Target, a PucR C-terminal helix-turn-helix domain-containing protein from Bacillaceae (possibly a single domain of it): MNSFYKYTFQGFSSLKQDEKESLLQTLSVYLEIHCQISKTAKRLFVHRNTTVYRIEKCEEILAKSMKNPETTLQLRIAL

Starting nanobody (VHH): DVQLQASGGGSVQAGGSLRLSCVASQNVSSFASMGWYRQVPGSQRERVALIISDVTIYAGSVEGRFTISRDNAKNSIYLQMNNLKPEDSAVYYCRALLGGFYWGQGTQVTVSS

Predicted starting complex, target first:
């Protein structure tokens, strides 16, 4: 049993629904577009700084770095 | 151990609709996520729709045409597929996340032009 998947998204459960939606939608697009901030922002119709903030918030909640390719691969599989 | 049973596939003309069902062996509200994936021969499985932390996420190719939903009383998730295209033809799988990934058996969807 891979412990990464057991705990991966538990930190999101305490957030308000609108915050969960914005963070998880942003993370999903970010991972799909190979972790490219500018393309993610364009697809979501938000400013680049908003995208950076959301990805950094996701890193804080997950206690994981998006610079680690094993982490981003596991997150792509989970999402 | 989690068991998932997918059903509802079939053959339909382009523009038609199908509804897929996935019944879980335990309460679907206990899963971290559930979703639908599809695979054509020679390709990797691709995500179609996902429910995670009460947020729904769709592949761009199906957005506006497919709707994922959950019925906790029936331990089920569904995929309503409208305006089907030949490109939607694939084997569809449901997946659940609970400490690990659990896959249902596939159900074939075939869309004729």
């Amino acid at each position: 049993m891979n412990s990464f998947y057991k705990y991966t998204f538990q930190g999101f459960s305490s957030l308000k629904q609108d915050e969960k939606e914005s963070l998880l939608q942003t993370l999903s697009v970010y991972l799909e577009i190979h972790c490219q901030i500018s393309k993610t922002a364009k697809r979501l119709f938000v400013h680049r700084n908003t995208t950076v903030y959301r990805i950094e918030k996701c890193e804080e909640i997950l206690a994981k770095s998006m610079k680690n390719p094993e982490t981003t691969l596991q997150l792509r599989i989970a999402l | 151990d989690v068991q998932l049973q997918a059903s509802g596939g079939g053959s339909v003309q382009a523009g038609g609709s199908l509804r897929l069902s996935c019944v879980a062996s335990q309460n679907v509200s206990s899963f971290a996520s559930m979703g639908w994936y599809r695979q054509v021969p020679g390709s990797q499985r691709e995500r179609v729709a996902l429910i995670i932390s009460d947020v729904t996420i769709y592949a761009g190719s199906v957005e506006g045409r497919f709707t994922i939903s959950r019925d906790n009383a029936k331990n089920s998730i569904y995929l309503q597929m409208n305006n089907l295209k030949p490109e939607d033809s694939a084997v569809y799988y449901c997946r659940a996340l609970l400490g690990g990934f659990y896959w249902g058996q596939g159900t074939q969807v075939t869309v004729s032009s």

The site was mostly helical, covering target residues from S3 to E32 and the C-terminal I77, A78 and L79. The binder's CDR2 lay against target F9, L79 and the Q17 to S28 stretch, while CDR3 met target Y5, I77 and A78. Numbering is sequential along each chain, not by an antibody scheme. All structures and binding effects described here were computed, and none was measured.

The first variant, S53→G in CDR2, was predicted to bind more weakly than the start. The serine's backbone had hydrogen-bonded to target K20, and with glycine the binder could not be placed reliably. Glycine can make the same bond, so the cost may have come from a more flexible loop.

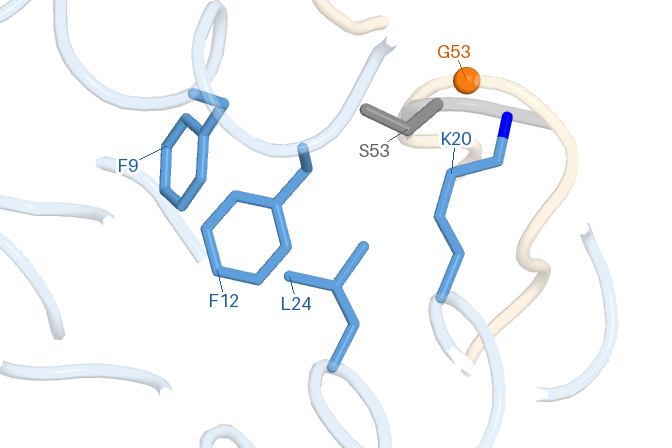
S53→G laid onto the earlier pose, with the old side chain gray, the new residue orange and target F9, F12, K20 and L24 blue. Dashes in these pictures mark polar contacts in a single prediction; the text follows the consensus of the predictions, so the two can differ.

With L50→I in CDR2 and G99→T in CDR3, the modelled interface improved, and this variant became the incumbent. Isoleucine rested on target L79 as leucine had. Glycine had only grazed the target's N-terminus, whereas threonine lay against target N2 and made a backbone hydrogen bond to it. Binder F101 lost contact with target A78. Either replacement could have supplied the gain.

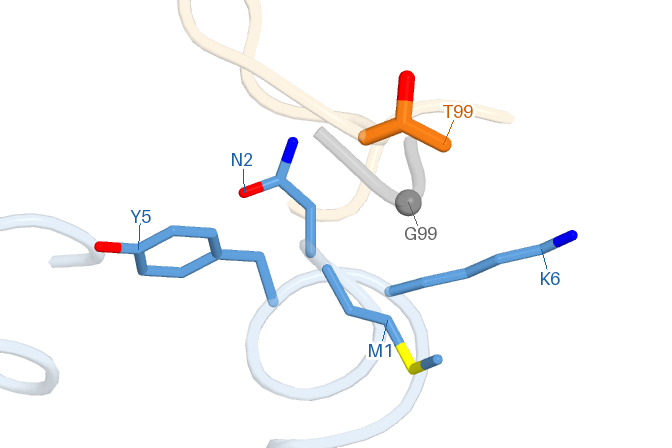
G99→T beside target M1, N2, Y5 and K6.

The variant adding S53→V and, in CDR3, L98→D was expected to be a much stronger binder, and both replacements were carried forward. Valine gave up serine's hydrogen bond to the backbone of target F9, packed against that residue instead, and kept the backbone bond to target K20. Leucine had made little contact, but aspartate formed a salt bridge and a backbone-to-backbone hydrogen bond with target K6, which binder A32 now touched too. Both changes suited their neighbours chemically, and their contributions could not be separated.

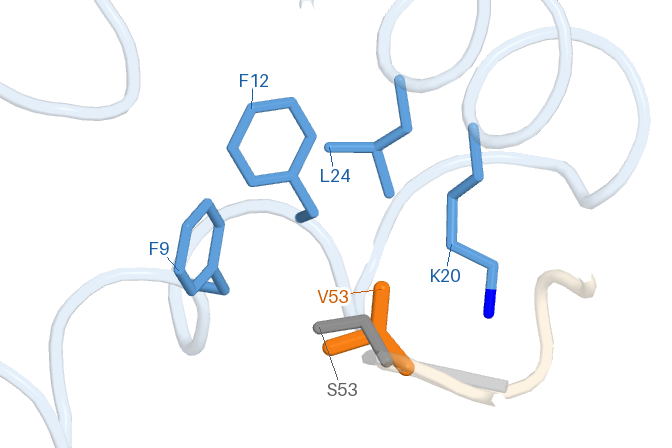
S53→V among target F9, F12, K20 and L24.

R95→K with L97→Y, both in CDR3, made the modelled interface deteriorate sharply. Arginine had bonded to the backbones of target I77 and A78, while lysine, lacking its forked tip, reached only I77. Tyrosine kept leucine's contact with target A78 but lost Y5. Binder A32 and D98 also let go of target K6, suggesting a wider disturbance of the loops.

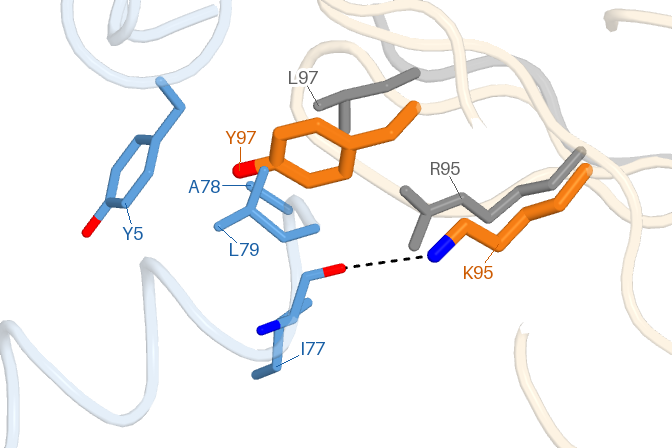
R95→K and L97→Y with target Y5, I77, A78 and L79.

Combining I57→S in CDR2 with D98→A gave a variant predicted to bind far more weakly. Serine traded isoleucine's packing against target L24 and S28 for a hydrogen bond to S28. Alanine retained the backbone bond to target K6 but could not form the salt bridge. Binder V53 and D54 also lost their backbone bonds to the target, so CDR2 may have been unseated.

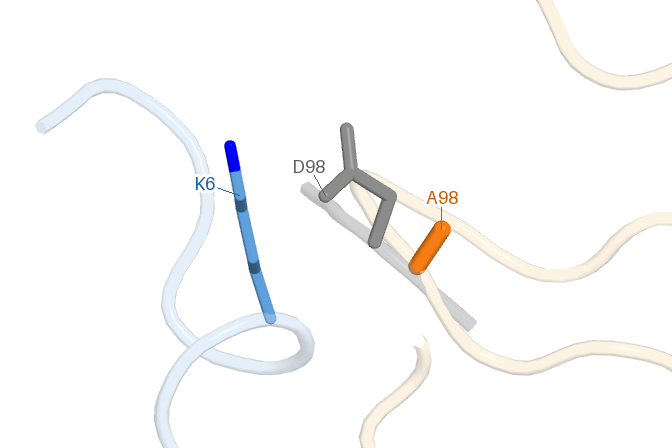
D98→A next to target K6.

A much weaker binder was expected from V55→H in CDR2 together with D98→E. Valine had nestled among target K20, E21 and L24, and the variant had no dependable pose. Since glutamate preserved the charge, histidine's bulkier, more polar ring was a plausible cause, though the longer acid could also have contributed.

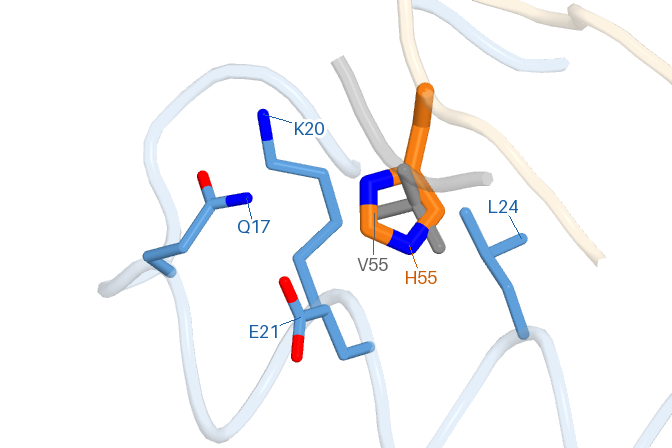
V55→H with target Q17, K20, E21 and L24.

The modelled interface deteriorated with T99→D and G100→L in CDR3. In the incumbent, threonine by now only brushed target N2 and K6. Aspartate touched target S3 and bonded to the backbone of F4, while binder position 100 made no lasting contact either way. Several contacts appeared elsewhere, but binder D98 lost both links to target K6, and binder R95 its bond to target A78. The exchange was apparently unfavorable, or the loop may have needed glycine's flexibility.

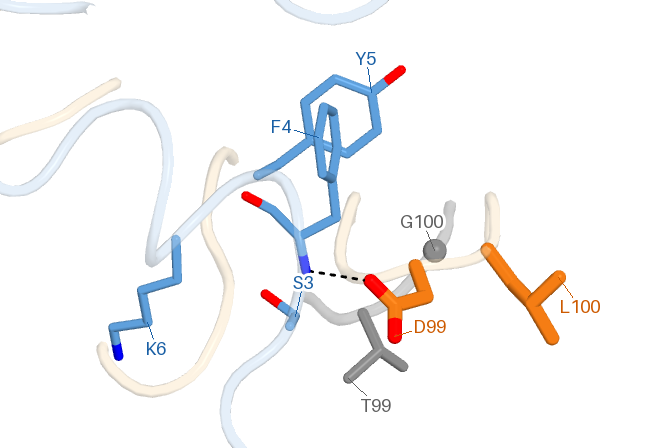
T99→D and G100→L near target S3, F4, Y5 and K6.

The variant carrying V55→T and L97→V was predicted to bind more weakly. Threonine, shaped like valine but polar, gained a hydrogen bond to target Q17 and lost L24. The shorter side chain at binder position 97 kept target Y5 but no longer reached A78. Binder I57 also left target S28, and framework R47 lost its bond to target L79. New polar contacts seemingly did not repay the lost packing.

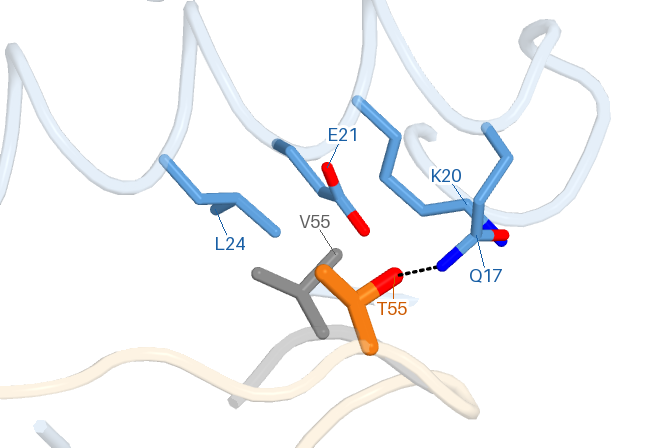
V55→T with target Q17, K20, E21 and L24.

T99→P was predicted to bind about as tightly as the incumbent, which stayed in place. Threonine's contacts had been marginal, and proline made no steady ones. Nearby, binder D98 exchanged its backbone bond to target K6 for contacts with target S3 and F4. These and other small shifts appeared to cancel out.

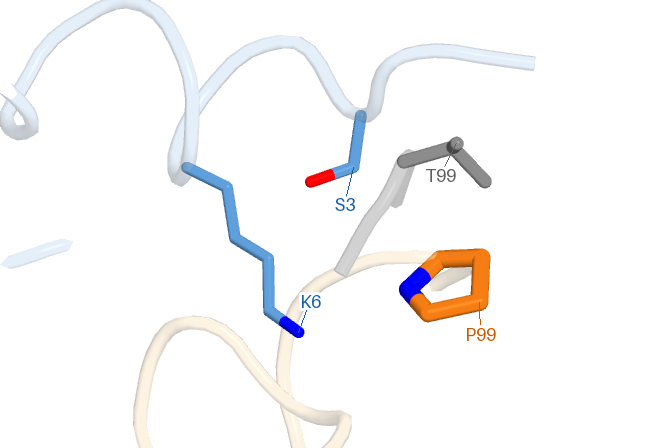
T99→P near target S3 and K6.

With D54→H alone, in CDR2, the design was expected to be a far weaker binder. Aspartate had made a backbone hydrogen bond to target Q17, and no convincing pose emerged with histidine. That bond did not explain a side-chain preference, but the acid may have shaped the turn or complemented nearby target K20.

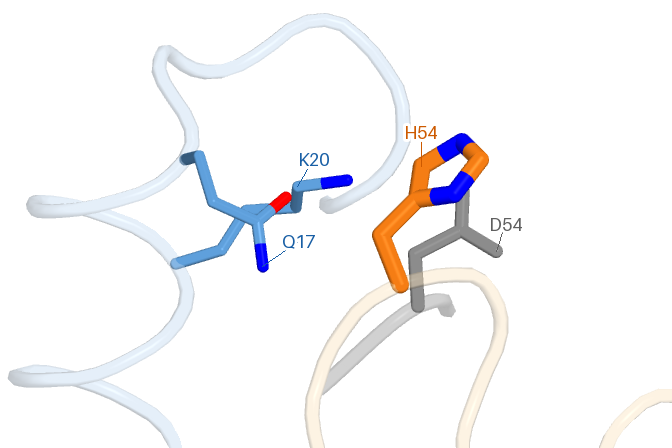
D54→H laid onto the earlier pose, beside target Q17 and K20.

I57→F caused the modelled interface to deteriorate greatly. Phenylalanine still touched target L24 but lay against Q25 in place of S28. Hydrophobicity alone was evidently insufficient, and the flat ring probably fitted this helix face less well than branched isoleucine.

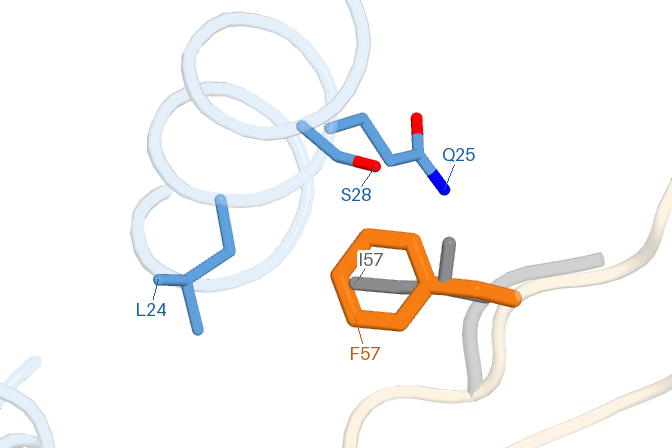
I57→F against target L24, Q25 and S28.

Pairing S33→Y in CDR1 with I57→V produced a variant predicted to bind much more weakly. Serine had scarcely reached target A78, whereas tyrosine packed against target S28 and L79 and bonded to the latter's backbone. The binder adopted a different pose, with position 57 moving from target L24 and S28 to E32. The large tyrosine may have pushed CDR2 out of place.

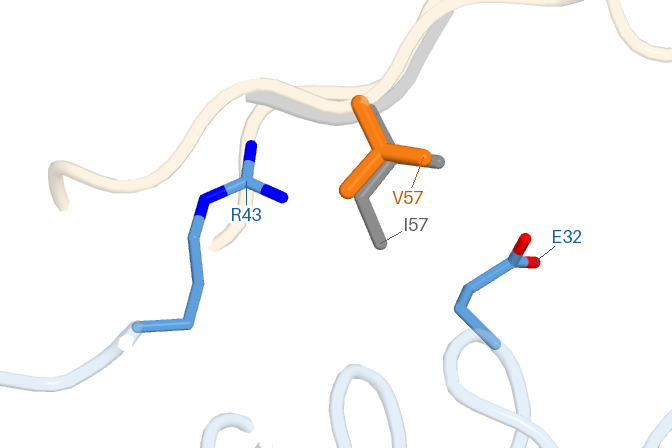
I57→V with the old binder laid onto the new pose, near target E32 and R43.

V53→E with D98→R was expected to yield a weaker binder. Glutamate kept valine's contacts and added target S13 and L24, but brought a charge among nonpolar side chains. Arginine kept the backbone bond to target K6 while replacing the salt bridge with two neighbouring positive charges. Either mismatch could have been responsible.

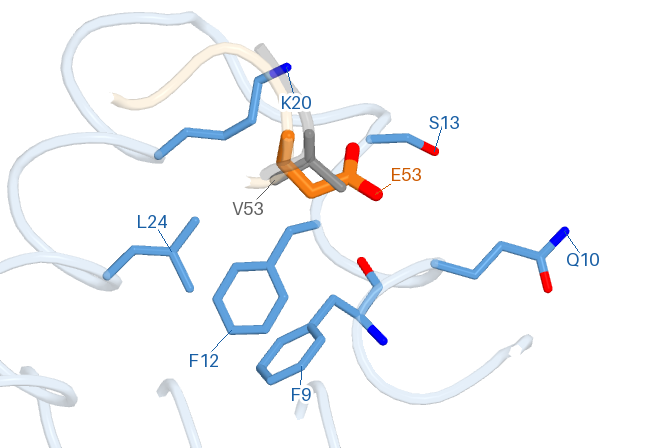
V53→E among target F9, F12, S13, K20 and L24.

Under I57→W and T99→D, the modelled interface deteriorated severely. Tryptophan lost target L24 and S28 and touched only Q25. Aspartate gained contact with target M1 and a backbone bond with N2. The resemblance to the phenylalanine variant suggested that the large ring was at least part of the problem.

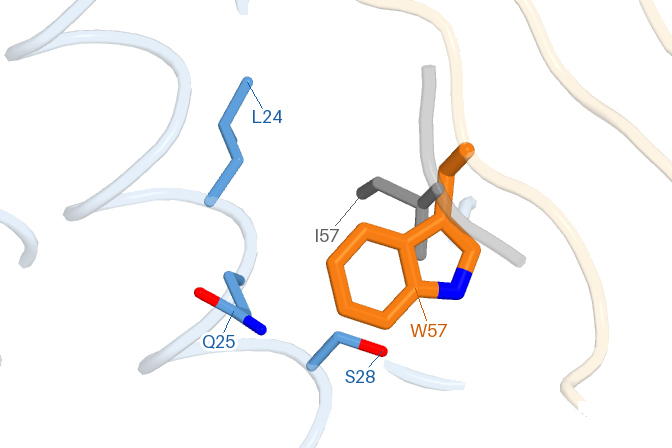
I57→W beside target L24, Q25 and S28.

The single replacement F101→S in CDR3 gave a variant predicted to bind more tightly, and it became the incumbent. Phenylalanine had rested against target Y5, I77 and A78, yet serine made no stable contact. Elsewhere, binder S29 gained a backbone bond to target K6, binder A32 met target Y5, and binder D98 bonded to target S3. D98 gave up both links to target K6, and binder R95 its bond to target A78. The contacts did not clearly explain the gain, although removing the ring may have let CDR1 and CDR3 settle more comfortably.

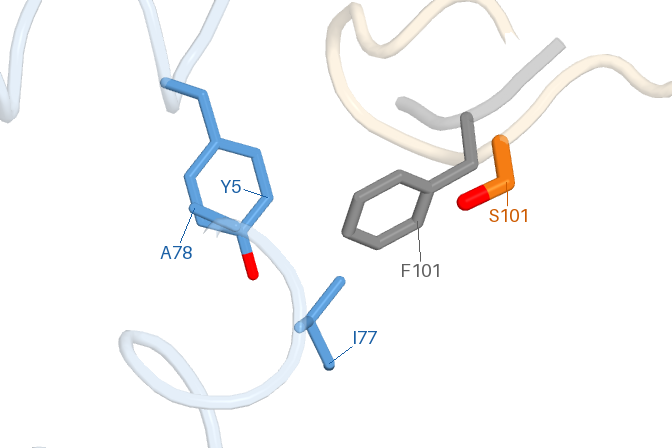
F101→S near target Y5, I77 and A78.

A far weaker binder was expected after V55→G. Glycine removed the side chain that had sat against target K20, E21 and L24, and the complex could not be modelled with confidence. This isolated change suggested that valine mattered for packing, for restraining the backbone, or both.

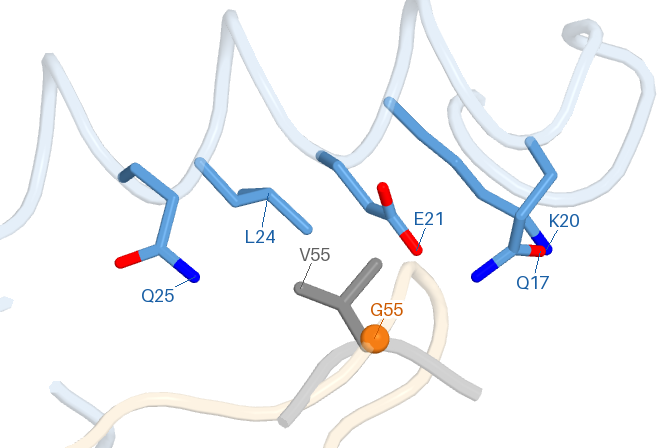
V55→G laid onto the earlier pose, with target Q17, K20, E21, L24 and Q25.

The variant with S30→W in CDR1 and V55→E was predicted to bind far more weakly. Serine had only skimmed target K6, and neither new residue could be placed with confidence. Glutamate would have put an acid beside target E21 and L24, a likely mismatch, though tryptophan's share remained unknown.

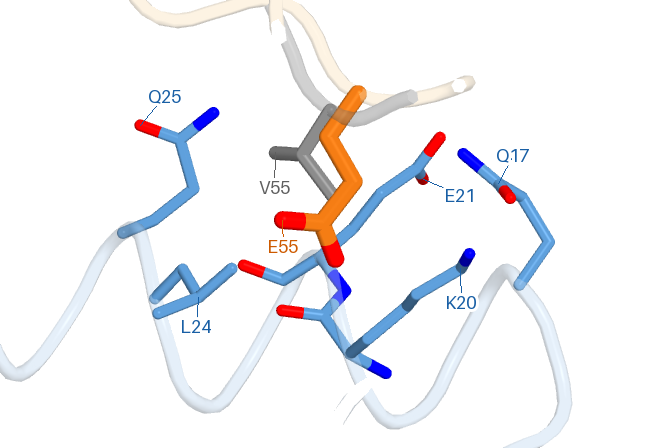
V55→E laid onto the earlier pose, with target Q17, K20, E21, L24 and Q25.

S30→W combined with I57→S was expected to make a much weaker binder. Again no reliable pose was found. Losing isoleucine's packing against target L24 and S28 would fit the earlier results at that position, but the tryptophan was never tested alone and could also have interfered.

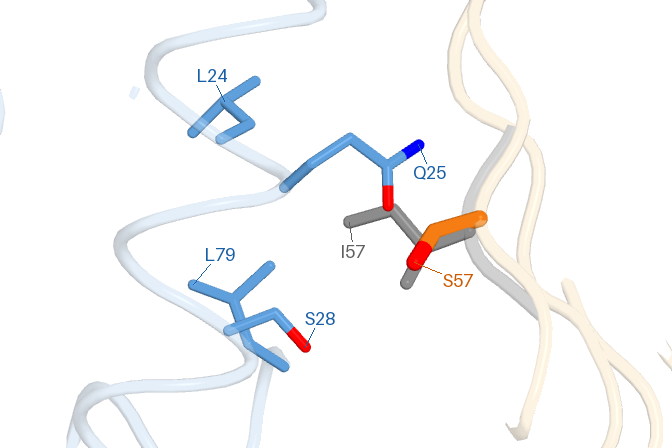
I57→S laid onto the earlier pose, near target L24, Q25, S28 and L79.

The best design overall carried L50→I, S53→V, L98→D, G99→T and F101→S, and was predicted to bind far more tightly than the start, with a confidently modelled interface.

Final sequence: DVQLQASGGGSVQAGGSLRLSCVASQNVSSFASMGWYRQVPGSQRERVAIIIVDVTIYAGSVEGRFTISRDNAKNSIYLQMNNLKPEDSAVYYCRALDTGSYWGQGTQVTVSS

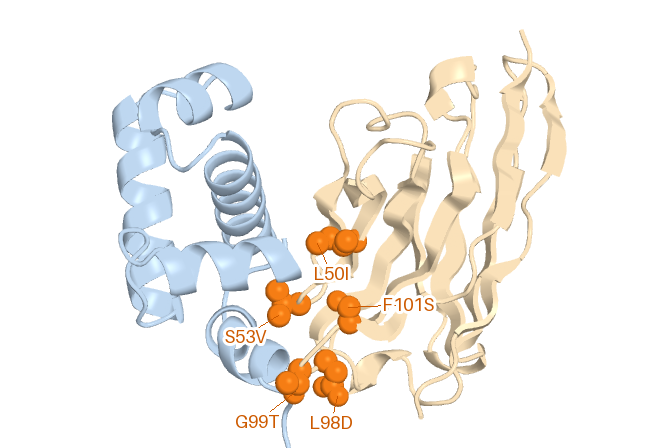
The whole final complex, with the target pale blue, the binder pale orange and the side chains that differ from the start as orange spheres.

Against this target, the predictions favored a CDR2 built on branched, nonpolar side chains. Binder I50, I52 and V53 covered target L79 and F9, binder V55 met target K20, E21 and L24, and binder I57 met target L24 and S28. Backbone hydrogen bonds from binder V53, D54 and T56 to target K20, Q17 and Q25 accompanied this packing, and framework R47 bonded to target S28 and L79. Every variant that altered binder D54, V55 or I57 was predicted to bind more weakly.

In CDR3, the predictions favored keeping R95 at the backbone of target I77 and L97 against target Y5 and A78, with aspartate at 98 near target S3 and K6, although these positions were changed only in paired replacements. Serine was preferred to phenylalanine at binder position 101, and position 99 tolerated proline as well as threonine. The models argued against glycine at binder positions 53 and 55, histidine at 54 and aromatic rings at 57. With less certainty, they also disfavored polar side chains at 55 and 57, a bulky one at 33, and a positive charge beside target K6.